The binder covers a mixed surface on a sulfotransferase from a Chloroflexota bacterium. A helix rich in alanine lies between a patch of tryptophan, proline and valine edged with glutamates and a loop carrying lysine and glutamate. Threonines and arginines form a further polar patch.

Target sequence: MPERPPLHREIPPPECPPGWRTGPPDFIGVGTQKSGTSWWWALLAAHPGVEGSAHAKELHFLSRFQHRPMNDDDVAEYHRHFPRPPGLLAGEWTPRYMAIPSVAEAIQRAAPEARLVAILRDPVERYRSGLSQWYVTRRRTGRPPEDERGESEAVERGLYARQLERLIGRFGRDRLLVLQFERCLSEPADQYGRTLSFLGLPQWLPEPEVMRLPVNTTTVGKTDLDPEQHRRLVDGYQADVARLKDIVPDLDLTLWPDFGHL

Starting binder, a 76-residue minibinder: DDELEEIYEKAKEIFDKWLERRAKKPGFSENTAKVYYFLFDFAFERYKRQAEEFEFDFDEDDLLDMLDEIFGFDED

In silico complex, binder last:
């Protein structure tokens, strides 16, 4: 899958306060768009052992290296995005990373010890949400749709197994935590505790209100799919979802209605 | 610059009013507020980056949609 050019301007690194230091991120959230990653990032940023920043959500730094490898200056610049006090972890969460083939190599170059986290959502629901977001952005910008990249990318981002296999092939399965969005919603304390253990952080819970924050609710309706479009999506995801069970053994497919028979 | 700062202040004012109502609920704490401010800062940063890329004006309806996308204002 070809990398698309970045749509975002370069983001300068933040200032590094006195007594703090920069360095590679301790963890990288790599997926997926429209799967509760802003909520989960906020929960991690609230942990007393994490130096969290809105700056590091959707940073897209590693998306920029599809046509050349990172050099030493690129690596140094990347590290400046993660100032933290001694003893705290820093990270980023760019949900598109797992869909970009070149990012695995960039992670190996710039953050070889980072722990990787992904949240997967019912791929049909993720597609509906992603498509709705694309239409909202287009409406705000006033630009007409001129190609099918938005729809094609929305489909491709839901092909989780082959994206995760790319990361697993390079880093091994033990460097990657894969969560299920629907389980994060139903069992947030358990899934957050799994995340903390994976990152080597002390167990800790925020207040129940924060744990139940419904970050996936919007006033912008999700794009409705006609029955044929829905069937095509389910058919297109079937094999990938079946393979996904080998990768994510605790995946509960009964929470994904179109795939519960697998 | 000045235009982006005006957009920020408008968004912040609307968000602060919404958060003030939330802060009156039982169980609201400093940690709860920290999470809400983090998510507001992220939402505004995302739209700032989009506004610079696509040269669009920020308005109240877009702000309400943005905040609803993240917070789900009408779940209650």
């Amino acid at each position: 899958m070809p990398e698309r050019p970045p749509l975002h301007r370069e983001i300068p690194p933040p200032e590094c306060p006195p007594g703090w230091r920069t360095g590679p991120p301790d963890f990288i959230g790599v997926g997926t768009q429209k799967s509760g990653t802003s909520w989960w990032w906020a929960l991690l940023a609230a942990h007393p052992g994490v130096e969290g920043s809105a700056h590091a959500k959707e940073l897209h730094f590693l998306s920029r290296f599809q046509h050349r490898p990172m050099n030493d200056d690129d690596v140094a610049e990347y590290h400046r995005h993660f100032p933290r006090p001694p003893g705290l972890l820093a990270g980023e969460w760019t949900p598109r990373y797992m869909a970009i083939p070149s990012v695995a190599e960039a992670i190996q170059r710039a953050a070889p010890e980072a722990r990787l986290v992904a949240i997967l959502r019912d791929p049909v629901e993720r597609y509906r949400s992603g498509l709705s977001q694309w239409y909202v952005t287009r409406r705000r910008t006033g630009r007409p749709p001129e190609d099918e990249r938005g729809e094609s990318e929305a489909v491709e981002r839901g092909l989780y197994a082959r994206q995760l296999e790319r990361l697993i092939g390079r880093f091994g399965r033990d460097r990657l935590l894969v969560l299920q969005f629907e389980r994060c919603l139903s069992e947030p304390a358990d899934q957050y505790g799994r995340t903390l253990s994976f990152l080597g952080l002390p167990q800790w819970l925020p207040e129940p209100e924060v744990m139940r924050l419904p970050v996936n609710t919007t006033t912008v309706g999700k794009t409705d799919l006609d029955p044929e479009q829905h069937r095509r999506l389910v058919d297109g995801y079937q094999a990938d979802v079946a393979r996904l069970k080998d990768i994510v053994p605790d995946l509960d497919l009964t929470l994904w209605p179109d795939f519960g028979h697998l | 610059d000045d235009e982006l700062e005006e957009i920020y202040e408008k968004a912040k004012e609307i968000f602060d009013k919404w958060l003030e109502r939330r802060a009156k609920k039982p169980g609201f704490s400093e940690n709860t507020a920290k999470v809400y401010y983090f998510l507001f800062d992220f939402a505004f940063e995302r739209y700032k980056r989009q506004a610079e890329e696509f040269e669009f004006d920020f308005d109240e309806d877009d702000l309400l949609d943005m905040l609803d996308e993240i917070f789900g204002f009408d779940e209650d």

The binder makes most of its contacts through its second helix. All structures and binding effects here come from computation, not from measurement. Each candidate adds mutations to the parent, the best design so far.

## Candidate 1: F42W+R49E+L64I

The binder's Phe42 rests against target Ser38, Lys57 and Glu58, while its Arg49 touches target Ile11 and hydrogen-bonds to the backbone of His55 and Glu58. Binder Leu64 has no steady contact. If we introduce F42W+R49E+L64I, what we see is looser predicted binding, so the parent stays.

No reliable pose emerges. Glutamate cannot donate arginine's hydrogen bonds and may be repelled by target Glu58, and tryptophan may be too bulky, but these effects cannot be separated.

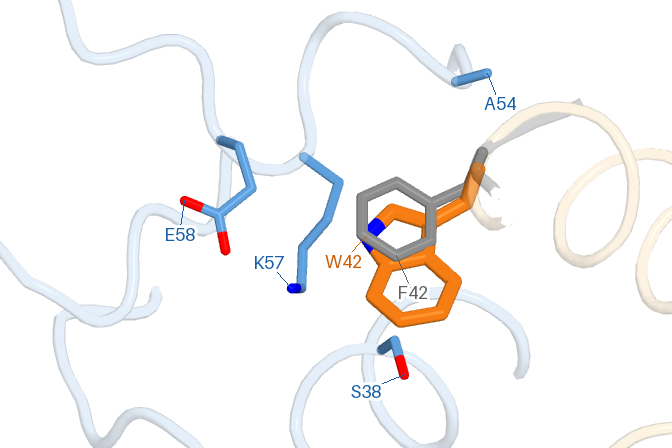
F42W beside target Ser38, Ala54, Lys57 and Glu58, with the old side chain gray, the new one orange and target residues blue. Throughout, dashed lines are the polar contacts of just the one model drawn; the text follows the consensus of the predictions, so the two can differ.

## Candidate 2: N31Y+F56L

Binder Asn31 touches target Trp204, and binder Phe56, in a loop, lies against target Arg140 and Thr141. If N31Y+F56L is introduced, binding is predicted to improve, and this becomes the parent.

Tyr31 nestles among target Ala46, Trp204, Pro206 and Val210, hydrogen-bonding to Tyr192 and the Leu43 backbone. Leu56 keeps only target Thr141, and binder Phe38 shifts its contacts. The tyrosine is the likelier contributor, since its ring covers nonpolar surface while its hydroxyl finds polar partners.

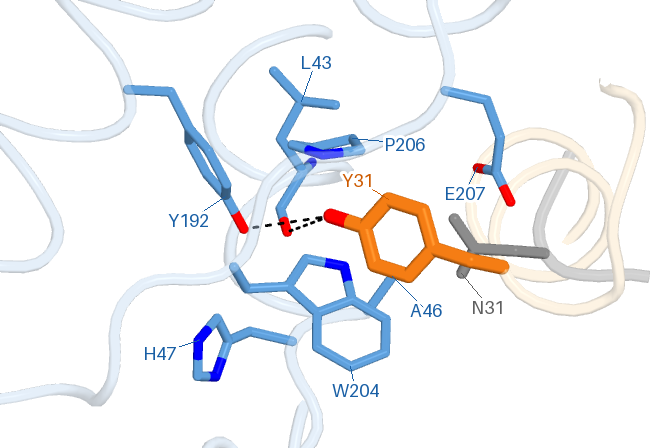
N31Y among target Leu43, Ala46, Tyr192, Trp204 and Pro206.

## Candidate 3: T32S+V35A+D62P+F71E

Binder Thr32 and Val35 both touch target Val210, and Thr32 hydrogen-bonds to target Glu207. In the binder's third helix, Asp62 meets target Arg140, while Phe71 has no lasting partner. If these mutations are made, the binder is expected to bind far worse, and they are dropped.

The complex cannot be modelled with confidence. Alanine may leave a gap in the packing, and proline, lacking a backbone amide hydrogen, may disturb the third helix.

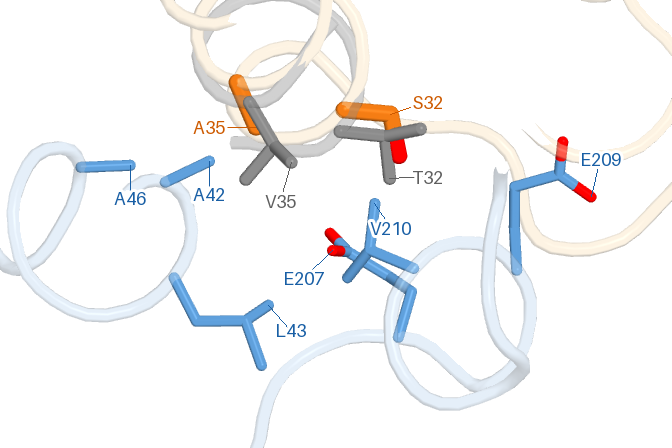
V35A+T32S placed on the parent's pose, near target Ala42, Leu43, Glu207 and Val210.

## Candidate 4: T32D+Q50D+F54T

Binder Thr32 hydrogen-bonds to target Glu207, binder Gln50 to target Arg140, and binder Phe54 leans on target Thr141 and Arg143. If we introduce T32D+Q50D+F54T, we see much looser computed binding and keep the parent.

With no dependable pose, the reasons are inferences. Aspartate at position 32 would put a negative charge beside target Glu207, and threonine at 54 offers much less surface than a ring.

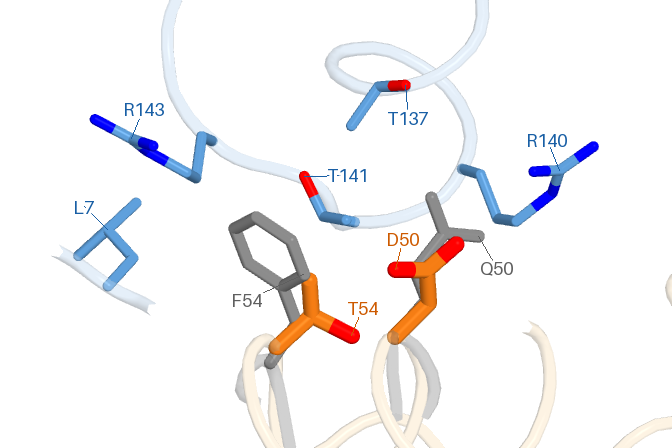
Q50D+F54T placed on the parent's pose, near target Thr137, Arg140, Thr141 and Arg143.

## Candidate 5: Y31V+R49M+E52Y

Binder Tyr31 occupies the site beside target Trp204, binder Arg49 bonds to the backbone of target His55, Lys57 and Glu58, and binder Glu52 forms a salt bridge with target Arg9. If Y31V+R49M+E52Y is introduced, modelled binding weakens, so the parent stands.

Val31 reaches only target Trp204, Met49 touches target His8 instead of its former partners, and Tyr52 finds no steady contact. All three positions lose polar interactions, and any of them could account for the decline.

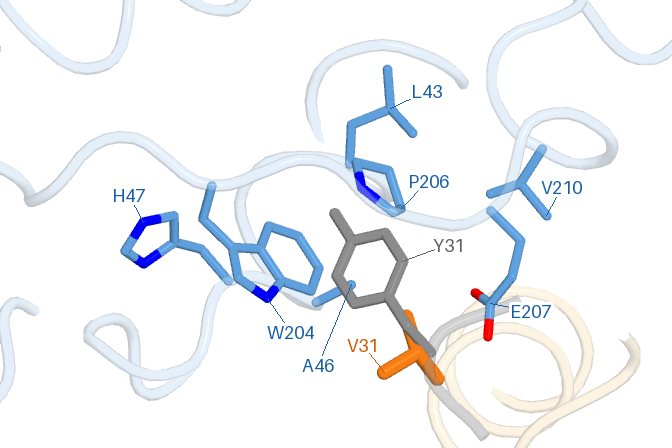
Y31V near target Leu43, Ala46, Trp204, Pro206 and Val210.

## Candidate 6: Y31I+F54W

Binder Tyr31 hydrogen-bonds to target Leu43 and Tyr192, and binder Phe54 contacts target Thr141 and Arg143. If Y31I+F54W is made, the binder is predicted to bind worse, and neither mutation is kept.

Trp54 retains its partners and adds target Arg4 and Pro5. Ile31, however, touches only target Glu207, and binder Thr32 loses its hydrogen bond to that residue. Vacating the tyrosine's site probably costs more than the larger ring recovers.

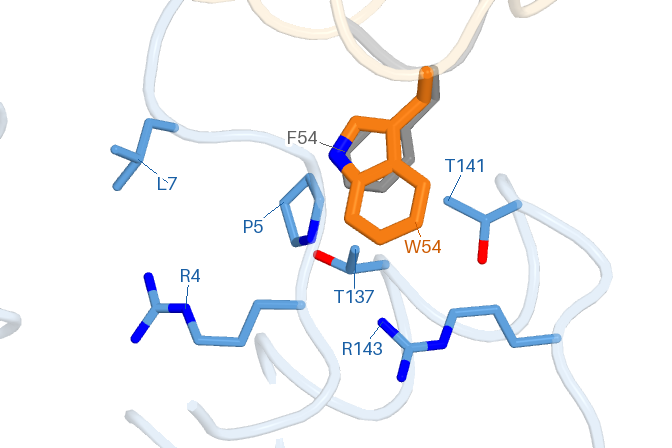
F54W among target Arg4, Pro5, Thr141 and Arg143.

## Candidate 7: Q50Y+E53L+D68N+I70L

Binder Gln50 bonds to target Arg140, and binder Glu53 rests on target Leu7. On the binder's third helix, Asp68 has no steady contact and Ile70 grazes target Pro214 and Val215. If we introduce all four mutations, we see far looser predicted binding, and the parent remains.

No convincing pose is found. Tyrosine may fit poorly beside target Arg140, but there are no contacts to confirm this.

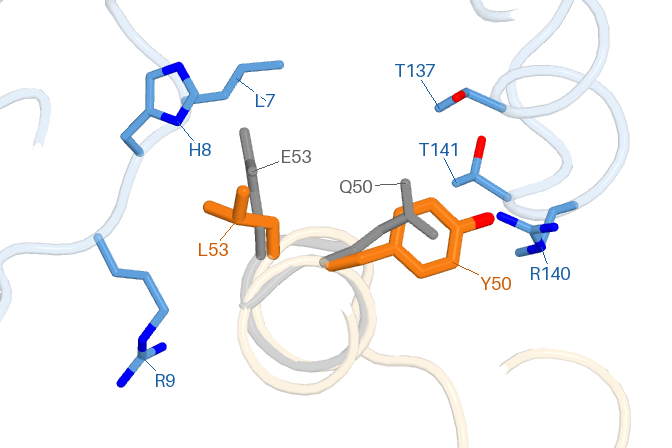
Q50Y+E53L placed on the parent's pose, near target Leu7, Arg9, Thr137 and Arg140.

## Candidate 8: E53F+L56M+D62N+E75S

The binder's Glu53, Leu56 and Asp62 touch target Leu7, Thr141 and Arg140 respectively, while its Glu75 has no regular partner. If these mutations are introduced, binding is expected to weaken, so they are set aside.

The old contacts survive, Phe53 adds target Glu146, and the backbone of binder Phe54 gains a hydrogen bond to target Arg143. The contacts therefore do not explain the result, though removing negative charge near target Arg140 is one possibility.

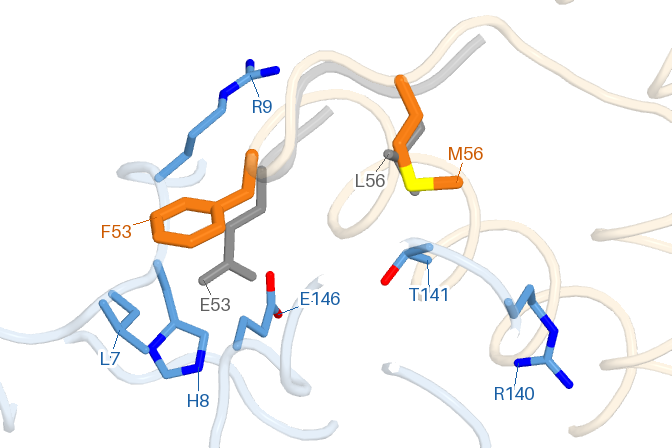
E53F+L56M near target Leu7, Arg140, Thr141 and Glu146.

## Candidate 9: T32R+Y36T+L39S+R49I

Along the binder's second helix, Thr32 bonds to target Glu207, Tyr36 to target Glu209, and Arg49 to the backbone around target Lys57. Binder Leu39 covers target Ser38 and Ala42. If these mutations are made, the binder is computed to bind far worse, and the parent is retained.

The model settles on no trustworthy pose. Losing nonpolar bulk and hydrogen bonds together plausibly undermines the main binding helix.

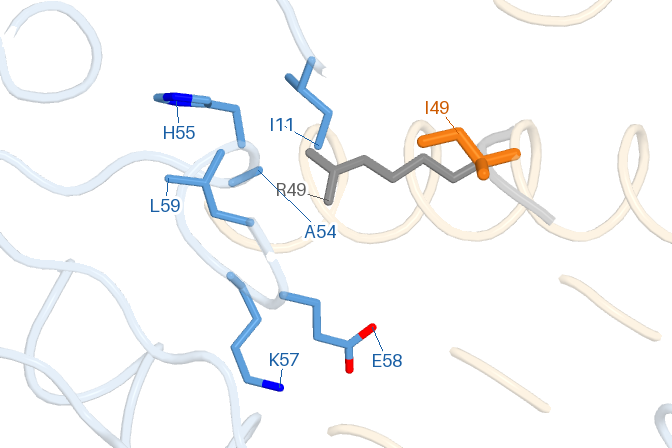
R49I placed on the parent's pose, near target Ile11, His55, Lys57 and Glu58.

## Candidate 10: G27N+I70W

Binder Gly27, in a loop, only brushes target Glu207, and binder Ile70 is similarly loose against target Pro214 and Val215. If we introduce G27N+I70W, what we see is much looser modelled binding, and both are discarded.

The pose is uncertain, and such faint original contacts explain little. The loop may need glycine's flexibility, or tryptophan may not fit at position 70.

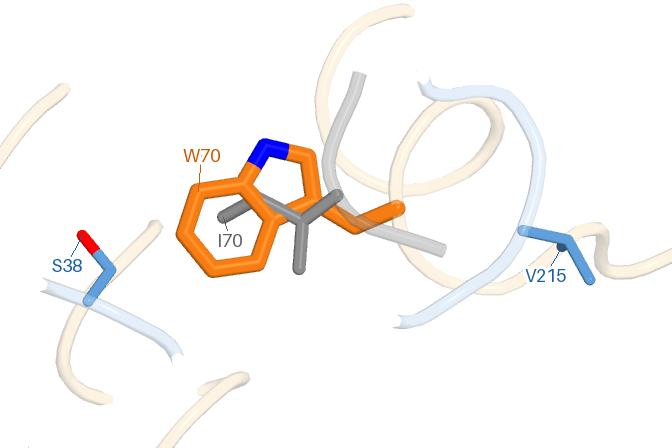
I70W near target Ser38 and Val215.

## Candidate 11: E45Q+Q50E+I70L

Binder Glu45 has no steady contact, binder Gln50 hydrogen-bonds to target Arg140, and binder Ile70 skims target Val215. If E45Q+Q50E+I70L is introduced, predicted binding improves, and all three are carried forward.

Glu50 forms a salt bridge with target Arg140, Leu70 settles against target Val215, and Gln45 remains unengaged. Binder Arg49 loses its bonds to the backbone of target His55 and Glu58. The new charge pair is a plausible source of the gain. The aspartate in candidate 4 has the same charge, but may be too short or outweighed by its companion mutations.

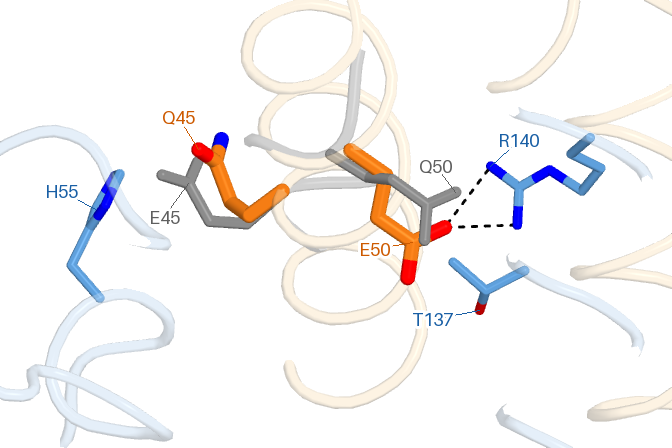
Q50E+E45Q with target His55, Thr137 and Arg140.

## Candidate 12: K34Q+Q45F+E52Q+E53N

Binder Lys34 lies on target Ala46 and binder Glu53 on target Leu7, while Gln45 and Glu52 have no steady partners in this parent. If the four mutations are made, the binder is expected to bind far worse, so none is kept.

No credible pose is available, and the cause is unclear. Lost packing against target Ala46 or a poorly accommodated ring at position 45 could contribute.

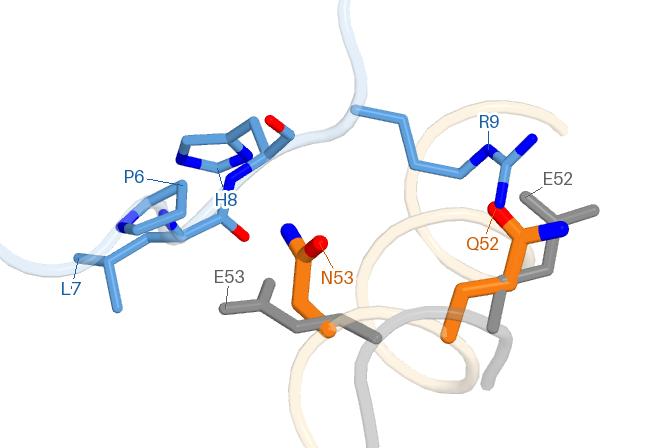
E53N+E52Q placed on the parent's pose, near target Pro6, Leu7, His8 and Arg9.

## Candidate 13: F38V+E69K

Binder Phe38 spreads over target Ala42, Ala45, Ala46, Gly52 and Ser53, while binder Glu69 scarcely reaches target Asn216, Thr219 and Val220. If we introduce F38V+E69K, we see tighter computed binding, giving a new parent.

Val38 keeps just target Ala42 and Ala45, and Lys69 grazes target Thr217. The contacts alone do not explain the gain. A smaller side chain might let the helices sit together more comfortably, or the charge reversal might help.

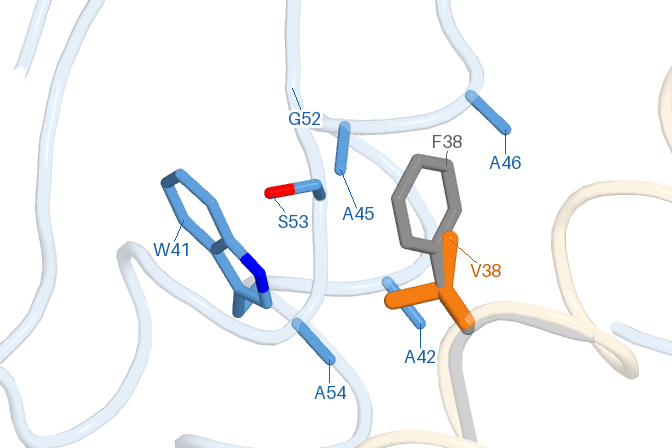
F38V against target Ala42, Ala45, Ala46, Gly52 and Ser53.

## Candidate 14: T32S+D41E+D65E

Binder Thr32 bonds to target Glu207 and touches Val210. The binder's Asp41 brushes target Ala54, and its Asp65 has no steady contact. If these mutations are introduced, binding is predicted to stay about the same, and the parent stays.

Ser32 keeps the hydrogen bond but loses target Val210, and the longer acids gain nothing. The hydroxyl seems to matter more than the methyl group, suggesting that candidate 3 suffers mainly from its other mutations.

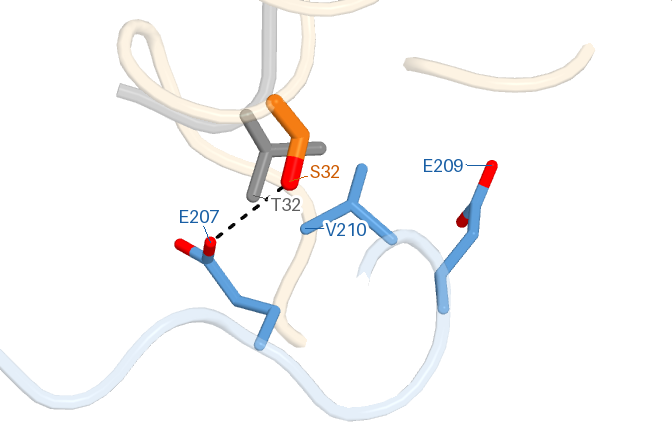
T32S beside target Glu207, Glu209 and Val210.

## Candidate 15: F42V+E53S+F54Y+F71T

Binder Phe42 contacts target Ser38, Lys57 and Glu58, binder Glu53 contacts target Leu7, and binder Phe54 contacts target Thr141 and Arg143. Binder Phe71 has no steady partner. If these mutations are made, the binder is predicted to bind better, and they are kept.

Val42 touches only target Lys57, and Tyr54 lies on target Thr137 and Thr141. Ser53 and Thr71 make only glancing contacts. Binder Arg46 gains a hydrogen bond to target Ser38, while binder Glu52 loses a salt bridge that the parent makes with target Arg9. Shrinking position 42 may give Arg46 room, although no mutation is tested alone.

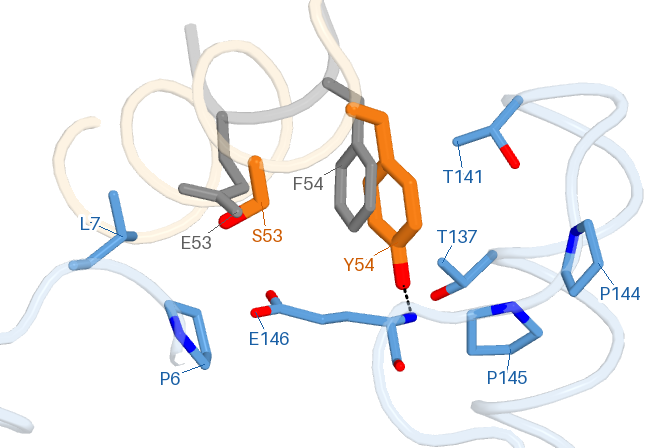
F54Y+E53S near target Pro6, Leu7, Thr137 and Thr141.

## What this target wants

Candidate 15 is the best design overall, with far better predicted binding than the start. It carries N31Y+F38V+F42V+E45Q+Q50E+E53S+F54Y+L56 from F56L, together with E69K+I70L+F71T.

Final sequence: DDELEEIYEKAKEIFDKWLERRAKKPGFSEYTAKVYYVLFDVAFQRYKREAESYELDFDEDDLLDMLDKLTGFDED

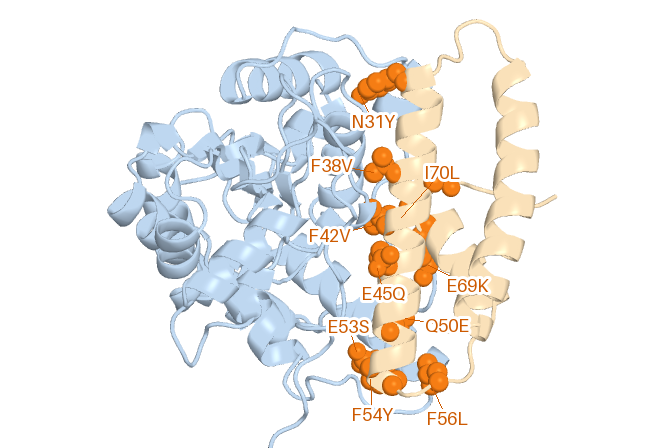
The final complex, with the target pale blue, the binder pale orange and side chains that differ from the start as orange spheres.

The predictions favor tyrosine at binder position 31, where it packs beside target Trp204 and hydrogen-bonds to Tyr192 and the Leu43 backbone. Nearby, they favor a small hydroxyl side chain at 32 for target Glu207, with binder Tyr36 retained for target Glu209. Facing the target helix around Ala42, the best design uses aliphatic residues at 35, 38 and 39, and valine also suffices at 42.

Over the polar surface, the predictions favor matched charges: binder Arg46 and Arg49 for target Glu58, and binder Glu50 and Asp62 for target Arg140. An aromatic ring at binder position 54 and leucine at 56 cover target Thr141.

They disfavor candidates that put valine or isoleucine at 31, place a charge at 32, shrink 35 or 39, replace Arg49 or Asp62, or put tryptophan at 42 or 70. Because these mutations all arrive in groups, each is a caution drawn from combined effects.